# Designing a Minibinder for a PepSY-like Domain-Containing Protein

The target was a PepSY-like domain-containing protein from Bacteroidota.

Target sequence: MKNEITLILVVFSMSYTQAQDVFTSKVPSVILNNFNLKYPKAKDVEWEKKGTNYQVEFELGWNKDHEIWYTPTGKIVKHKEDISKNKLPDKVQNVIKTNFKNYRVHDVERTSSHSYVVYKLDLNSLLNTDWDLVLDESGKILSKTRD

Starting minibinder sequence: SIIKAEIEVGLAQIFALDDAEVEVKDNIDDPAEMRRRVSNLDSQMAPLEARVRALKAELDAMEAAGGDDDDQ

Predicted starting complex, target first:
């Protein structure tokens, strides 16, 4: 007879970690199924409950860190992800090229939710001071802070 | 002006190596090979960065003394 223990073993087979299996057993099945289907190559997967939502942290590729917040019904509320600079929208890349000549772009983080997408990045220069920059998808600069 | 041109050439070389490093990290799955190719790119980048820093310091010293191409 299948039960929560059998479900835990099935999830363990699919996502595999000893410590995470104990916490993973408390994550709603709809969330686990959606996550495992979408991110089968996820590494270092860690779950936590954040108020009424569930947060997962995981890695894809080399040092591409992800954080996703799920509702109890499996809908994504927020997704923070490291991306390569060449994945920035063309409008964002053009703003940087035009307004920050001689800066290298590092540590690009994309944050998405129902109502917005923003990009946070570090600008580094051998000639000038460094900047932390936040932009929207259209390339509008929302924040510019000296690093 | 020769110093400024050399700085621009050095920065272009640094940016090309930085772009190549992104490509390696995005496309090389084997950890040992990825680290080897990144280490190689970093070793090429380091002397270029040192040179650009030295040229910038020289340029700043000249401009502080009024030795640039301004009318004097």
């Amino acid at each position: 007879m299948k039960n929560e223990i059998t479900l835990i073993l099935v999830v363990f087979s699919m996502s595999y970690t000893q410590a995470q299996d104990v916490f993973t057993s408390k994550v709603p099945s709809v969330i686990l199924n959606n996550f495992n289907l979408k991110y089968p190559k996820a590494k270092d997967v860690e779950w936590e409950k954040k108020g009424t939502n569930y947060q997962v942290e995981f890695e894809l590729g080399w040092n591409k860190d992800h954080e996703i917040w799920y509702t109890p019904t499996g809908k994504i509320v927020k997704h923070k992800e490291d991306i390569s600079k060449n994945k920035l929208p063309d409008k964002v890349q053009n703003v940087i090229k035009t307004n920050f000549k001689n800066y290298r772009v590092h540590d690009v983080e994309r944050t998405s939710s129902h109502s917005y997408v923003v990009y946070k990045l570090d600008l580094n220069s051998l000639l000038n001071t460094d900047w932390d920059l936040v932009l929207d998808e259209s390339g509008k600069i929302l924040s510019k802070t000296r690093d | 002006s020769i110093i400024k041109a050399e700085i621009e050439v050095g920065l272009a070389q640094i940016f090309a190596l930085d772009d190549a490093e992104v490509e390696v990290k995005d496309n090389i799955d084997d950890p040992a090979e990825m680290r080897r190719r990144v280490s190689n790119l970093d070793s090429q980048m380091a002397p270029l960065e040192a040179r650009v820093r030295a040229l910038k310091a020289e340029l700043d010293a000249m401009e502080a003394a009024g030795g640039d191409d301004d009318d004097q």

Every structure and binding outcome described here came from computational prediction, and none was measured.

## Round 1

Mutating binder valine 22 to threonine increased predicted affinity. Val22, in the first helix, had rested against the target's Lys85, and Thr22 kept that contact. Threonine is about the size of valine but replaces a methyl group with a hydroxyl, which may have suited the polar surroundings of a lysine. The binder's neighbouring Glu23 gained a hydrogen bond to target Asn86, while its Ile28 lost a backbone hydrogen bond to target Trp62. This variant became the best design so far.

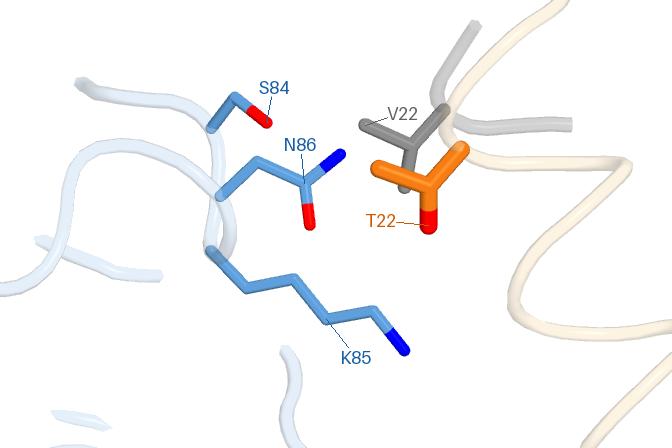
Valine 22 to threonine is shown near the target's Ser84, Lys85 and Asn86, with the old side chain in gray, the new one in orange and target residues in blue. These views use one predicted model apiece and draw its polar contacts as dashes; the text counts only contacts that most of the models share.

## Round 2

Three mutations in the binder's first helix, leucine 11 to arginine, aspartate 19 to serine and glutamate 23 to aspartate, were predicted to diminish binding sharply. Leu11 had lain against target Asn102 and Leu127, Asp19 had formed a salt bridge with Lys85, and Glu23 had hydrogen-bonded to Asn86. The variant could not be placed reliably on the target, so its contacts were unknown. A charged arginine beside the hydrophobic Leu127 was a plausible cause, although the three effects could not be separated. The mutations were discarded.

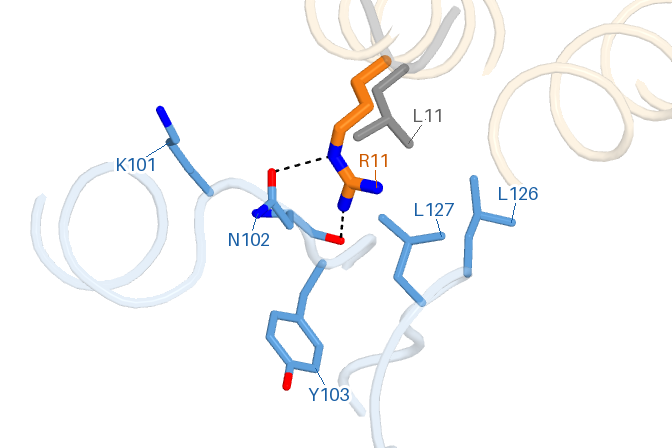
Leucine 11 to arginine is shown with target residues including Asn102, Leu126 and Leu127.

## Round 3

Changing binder aspartate 19 to threonine left predicted affinity about the same. The short, neutral threonine gave up the salt bridge to target Lys85 and found no lasting replacement, and the hydrogen bond from binder Glu23 to target Asn86 also disappeared. Apparently neither interaction was essential. Exposed charge pairs often contribute little, because water competes for both partners. The best design so far retained Asp19.

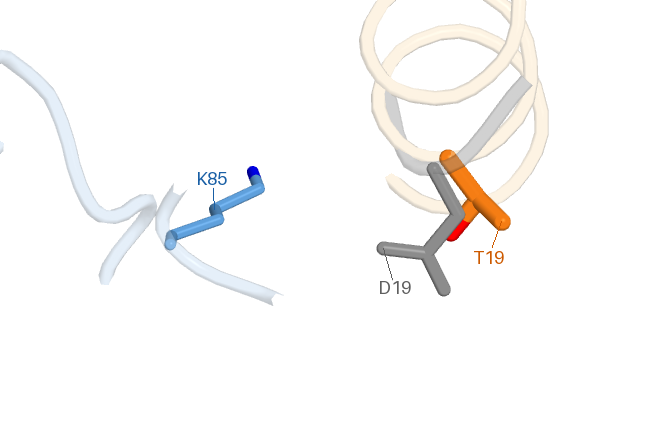
Aspartate 19 to threonine is shown beside the target's Lys85.

## Round 4

Predicted affinity decreased steeply when binder glutamate 23 was changed to leucine and arginine 53 to asparagine. Leucine could not make glutamate's hydrogen bond and only grazed target Asn86. In the second helix, Arg53 had leaned on target Leu126, which the shorter asparagine scarcely reached. An arginine can cover a hydrophobic residue with the hydrocarbon part of its side chain, so lost packing may have mattered, particularly as the Asn86 bond had seemed dispensable in round 3. Neither mutation was tested alone, and neither was kept.

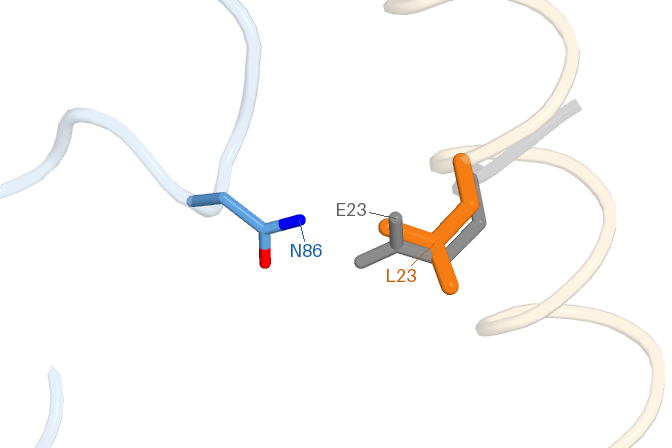
Glutamate 23 to leucine is shown beside the target's Asn86.

## Round 5

Together, glutamate 8 to glutamine, glycine 10 to tyrosine and glutamate 23 to aspartate were predicted to boost binding. All three lay in the binder's first helix. Glu8 had made no consistent contact, whereas Gln8 brushed target Asn102 and Leu127. Position 10 stayed clear of the target with either residue. Asp23 lost glutamate's hydrogen bond and met target Asn86 only lightly.

These contacts did not explain the gain. Replacing glycine, which favors helices poorly, may have steadied the binder, and a neutral residue at position 8 may have sat more comfortably near Leu127. The result also suggested that Asp23 alone had not caused the decrease in round 2. All three mutations entered the best design so far.

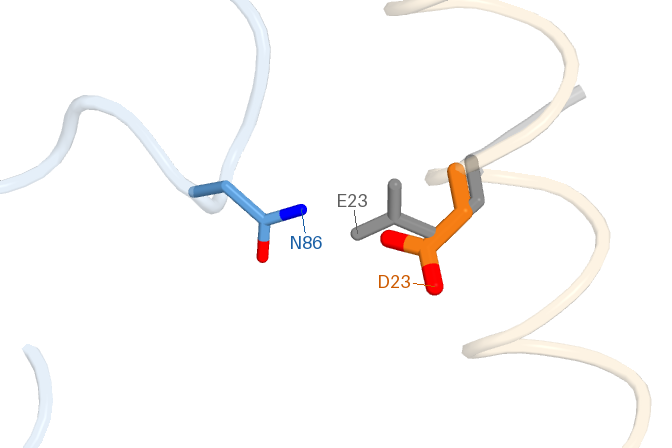
Glutamate 23 to aspartate is shown next to the target's Asn86.

## Round 6

Binder alanine 12 to asparagine, combined with aspartate 19 to asparagine, increased predicted affinity. Position 12, in the first helix, had no persistent target contact before or after. At position 19, a hydrogen bond to target Lys85 replaced the salt bridge, and farther along the helix binder Gln8 gained a hydrogen bond to target Asn102.

Asparagine has nearly the shape of aspartate and can accept a hydrogen bond from lysine without carrying a charge. Removing a charge beside the binder's Asp18 and Asp23 may have eased repulsion, although the neutral threonine in round 3 had brought no gain. Credit could not be divided between the two mutations, and both were carried forward.

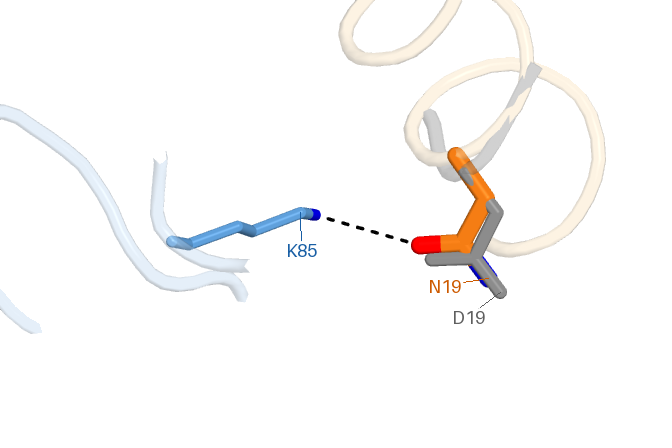
Aspartate 19 to asparagine is shown beside the target's Lys85.

## Round 7

The binder mutations arginine 51 to lysine, aspartate 71 to alanine and glutamine 72 to valine made little difference to predicted affinity. Position 51 lay in the second helix and the other two in the C-terminal tail. None engaged the target with either side chain, which probably explained the tolerance. They were not adopted.

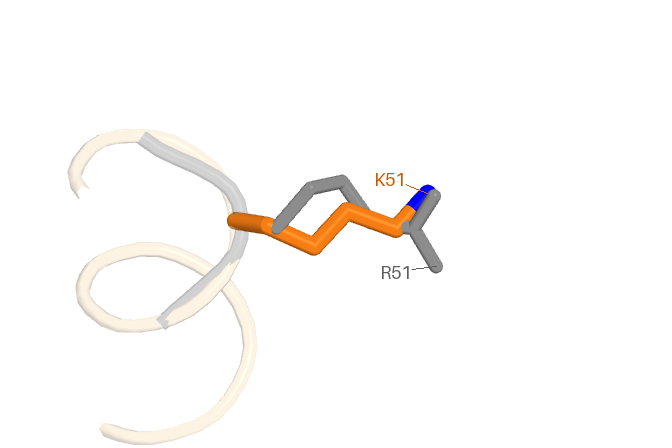
Arginine 51 to lysine is shown, with no target residue close enough to be drawn.

## Round 8

With arginine 37 to glutamine, serine 39 to alanine and methionine 62 to valine, predicted affinity held steady. These positions in the binder's second helix made no sustained contact with the target before or after, so the changes in charge, polarity and size had no obvious interaction to disturb. The best design so far was unchanged.

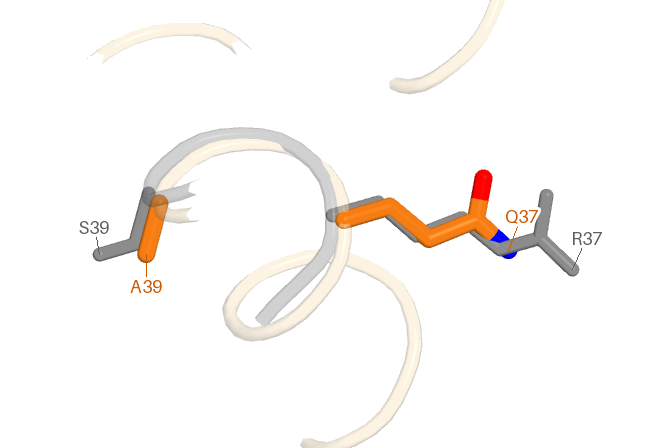
Arginine 37 to glutamine and serine 39 to alanine are shown, with no target residue near enough to appear.

## Round 9

Changing binder aspartate 18 to tryptophan, threonine 22 to serine and proline 31 to serine greatly decreased predicted affinity. Asp18, in the first helix, had formed a salt bridge with target Lys85 while lying against Arg104. Tryptophan kept only the Arg104 contact. The smaller Ser22 hardly reached Lys85, and Ser31, in the second helix, lost proline's contact with target Trp62.

Other contacts shifted too. Binder Ile7 and Leu11 left target Leu127, which Val52 now touched, and binder Ile14 left target Arg104. That arginine gained a salt bridge with binder Glu21 but also came close to the like-charged binder Lys25. The first helix appeared to have been displaced, though this round could not show by which mutation. All three were dropped.

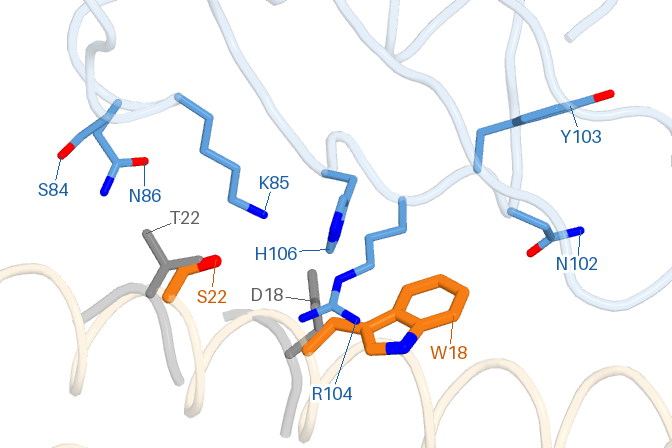
Aspartate 18 to tryptophan and threonine 22 to serine are shown with target residues including Lys85, Asn86 and Arg104.

## Round 10

Predicted affinity was essentially unchanged by binder asparagine 40 to serine and glutamate 63 to valine. Both positions were in the second helix, and neither the old nor the new residues held any contact with the target. The pair was not retained.

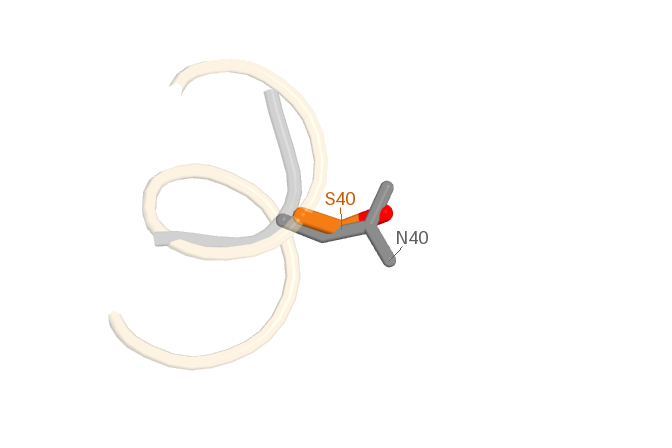
Asparagine 40 to serine is shown, with no target residue within drawing distance.

## Round 11

Binder glutamine 8 to tyrosine and aspartate 18 to tryptophan were together predicted to diminish binding substantially. Tyr8 only skimmed target Asn102, where glutamine had made a hydrogen bond. Trp18 again lay against target Arg104 without the salt bridge to Lys85, and binder Asp23 lost a hydrogen bond to target Asn86 that was present in the best design so far. Two bulky aromatic residues had thus replaced polar partners of the target, with Trp18 the mutation shared with round 9. Neither was kept.

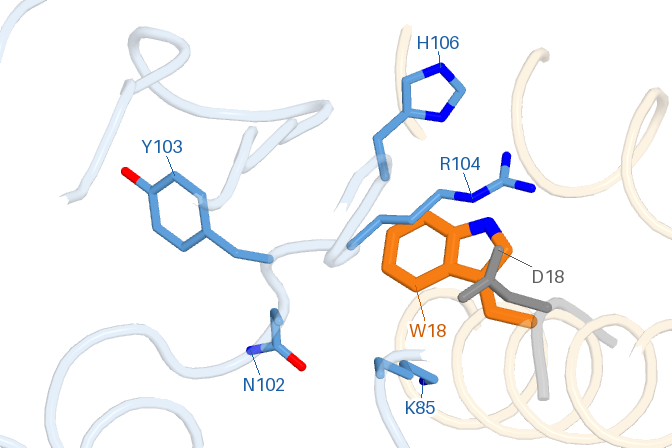
Aspartate 18 to tryptophan is shown with target residues including Lys85, Asn102 and Arg104.

## Round 12

On its own, binder aspartate 18 to tryptophan caused a large decrease in predicted affinity. Contact with target Arg104 survived, but the salt bridge to Lys85 did not. As in round 9, binder Ile7 and Leu11 came away from target Leu127, and Ile14 from Arg104. New contacts, a salt bridge from binder Glu21 to target Arg104 and packing of binder Val52 against target Leu127, evidently did not compensate.

This mutation could therefore have accounted for rounds 9 and 11 by itself. A small, negative side chain seemed well suited to a place between two positive target residues. Whether tryptophan's bulk or its lack of charge mattered more remained unresolved. Asp18 stayed in the design.

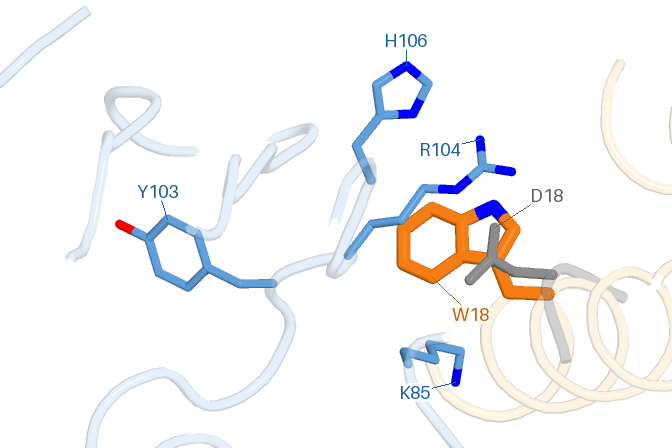
Aspartate 18 to tryptophan is shown among the target's Lys85, Tyr103, Arg104 and His106.

## Round 13

Mutating binder proline 31 to glycine had no appreciable effect on predicted affinity. The proline ring, near the start of the second helix, had rested on target Trp62, whereas glycine, lacking a side chain, made only a glancing contact. Binder Ile28 regained its backbone hydrogen bond to Trp62. Either the proline contact contributed little or this bond offset its loss. Pro31 was retained.

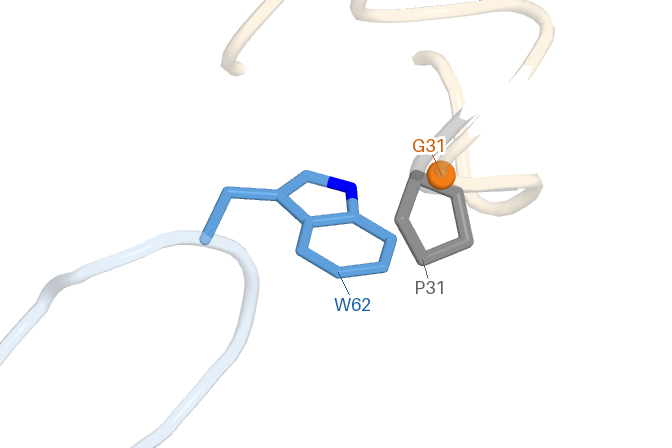
Proline 31 to glycine is shown beside the target's Trp62.

## Round 14

The combination of binder phenylalanine 15 to isoleucine, aspartate 26 to asparagine and arginine 53 to histidine was predicted to diminish binding severely. Phe15, in the first helix, had spanned target Asn102 and Arg104, but isoleucine reached only Asn102. Asp26 had hydrogen-bonded to target Ser84 and Asn86, and asparagine kept only the Ser84 bond. His53 still lay against target Leu126. Binder Ile7 and Leu11 once more lost target Leu127, while Val52 gained it.

An aromatic ring can lie favorably against an arginine, so removing Phe15 may have loosened the first helix, but the other two mutations could also have contributed. The variant was set aside.

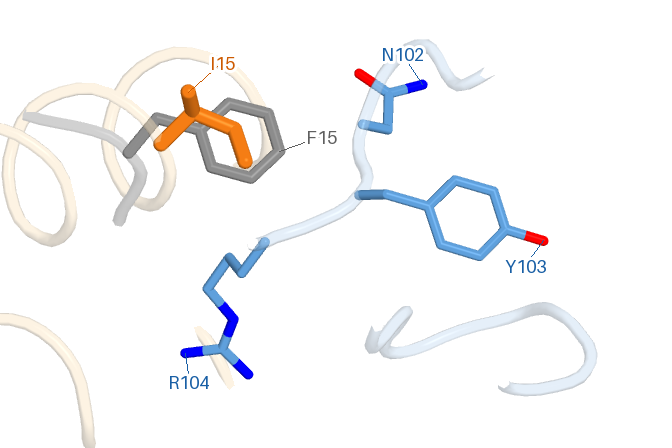
Phenylalanine 15 to isoleucine is shown with the target's Asn102, Tyr103 and Arg104.

## Round 15

Binder alanine 32 to proline left predicted affinity much as it had been. Neither residue made a regular contact with the target. Proline often disrupts helices, but this position was near the beginning of the second helix, where it is more easily accommodated. The mutation was not carried forward.

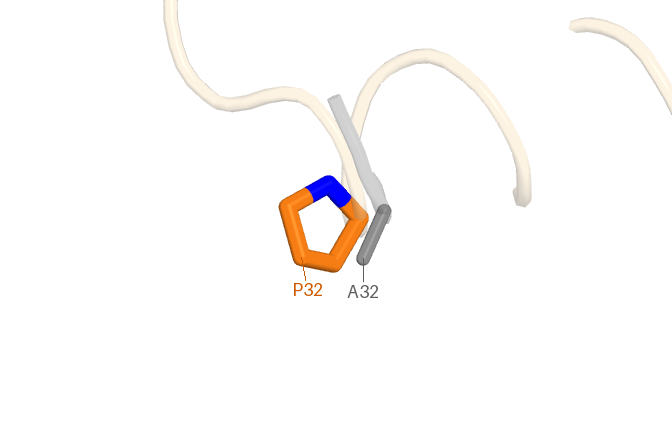
Alanine 32 to proline is shown, with no target residue close enough to be included.

## Round 16

Pairing binder alanine 16 to threonine with proline 31 to glycine produced no clear change in predicted affinity. Position 16, in the first helix, remained out of contact, and Gly31 again had only a faint contact with target Trp62. This time binder Ile28 gained no hydrogen bond, which suggested that the proline packing was itself a minor contribution. The best design so far stood.

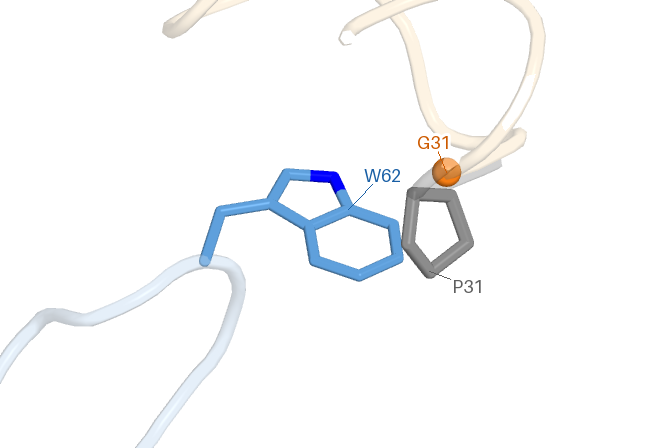
Proline 31 to glycine is shown next to the target's Trp62.

## Round 17

Predicted affinity decreased drastically with binder glutamine 8 to leucine, threonine 22 to tyrosine and lysine 56 to phenylalanine. Gln8 had hydrogen-bonded to target Asn102, Thr22 had rested against Lys85, and Lys56, in the second helix, had lain against Leu127. No dependable binding arrangement emerged for the variant. Leucine could not have made the hydrogen bond, and the two aromatic rings may have crowded the interface, but the responsible mutation could not be identified. None was adopted.

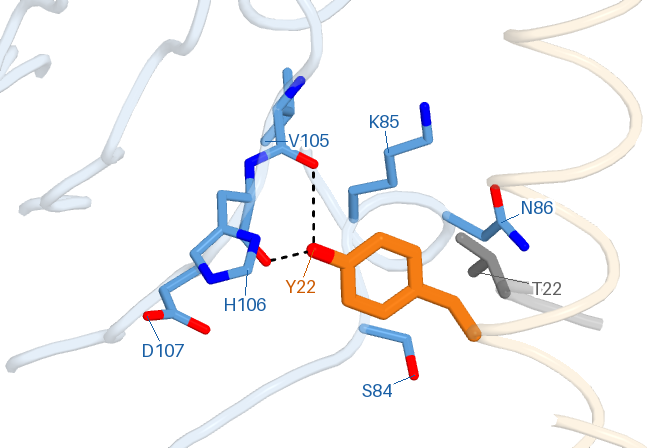
Threonine 22 to tyrosine is shown with target residues including Ser84, Lys85, Asn86 and His106.

## The resulting design

The best design overall came from round 6 and carried Gln8, Tyr10, Asn12, Asn19, Thr22 and Asp23 in place of the starting residues. Its predicted affinity was far higher than that of the starting design, and its interface was modelled with confidence.

Final sequence: SIIKAEIQVYLNQIFALDNAETDVKDNIDDPAEMRRRVSNLDSQMAPLEARVRALKAELDAMEAAGGDDDDQ

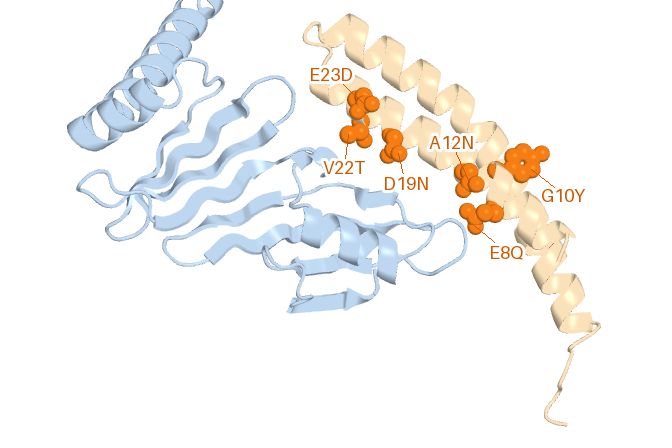
The whole final complex is shown with the target in pale blue, the binder in pale orange and the side chains that differ from the start as orange spheres.

## What the target wants from a binder

The predictions favored a small acidic residue at binder position 18, between the target's Lys85 and Arg104. Around it, binder Ile14 and the aromatic Phe15 covered Arg104, and Glu49 supplied a further salt bridge to that arginine.

At the target's Leu126 and Leu127, the favored design offered hydrocarbon surface. Binder Ile7, Leu11 and Lys56 met Leu127, while Glu49, Val52 and the long Arg53 met Leu126. Several of these positions were never varied, and the others changed only in combination, so their individual requirements were inferred.

Along the target's polar residues, the predictions favored modestly sized polar side chains on the binder: Gln8 at Asn102, Asn19 and Thr22 at Lys85, Asp23 at Asn86, and Asp26 at Ser84 and Asn86. Position 19 did not need a charge. The contact between binder Pro31 and target Trp62 appeared optional, and the tested changes to noncontacting positions in the second helix and tail had little predicted effect.

The clearest thing to avoid was tryptophan at binder position 18. Less certainly, the predictions disfavored a charge at 11, loss of the aromatic ring at 15, shorter side chains at 53, aromatic residues at 8, 22 or 56, leucine at 8 or 23, and any change that drew Ile7 and Leu11 away from the target's Leu127.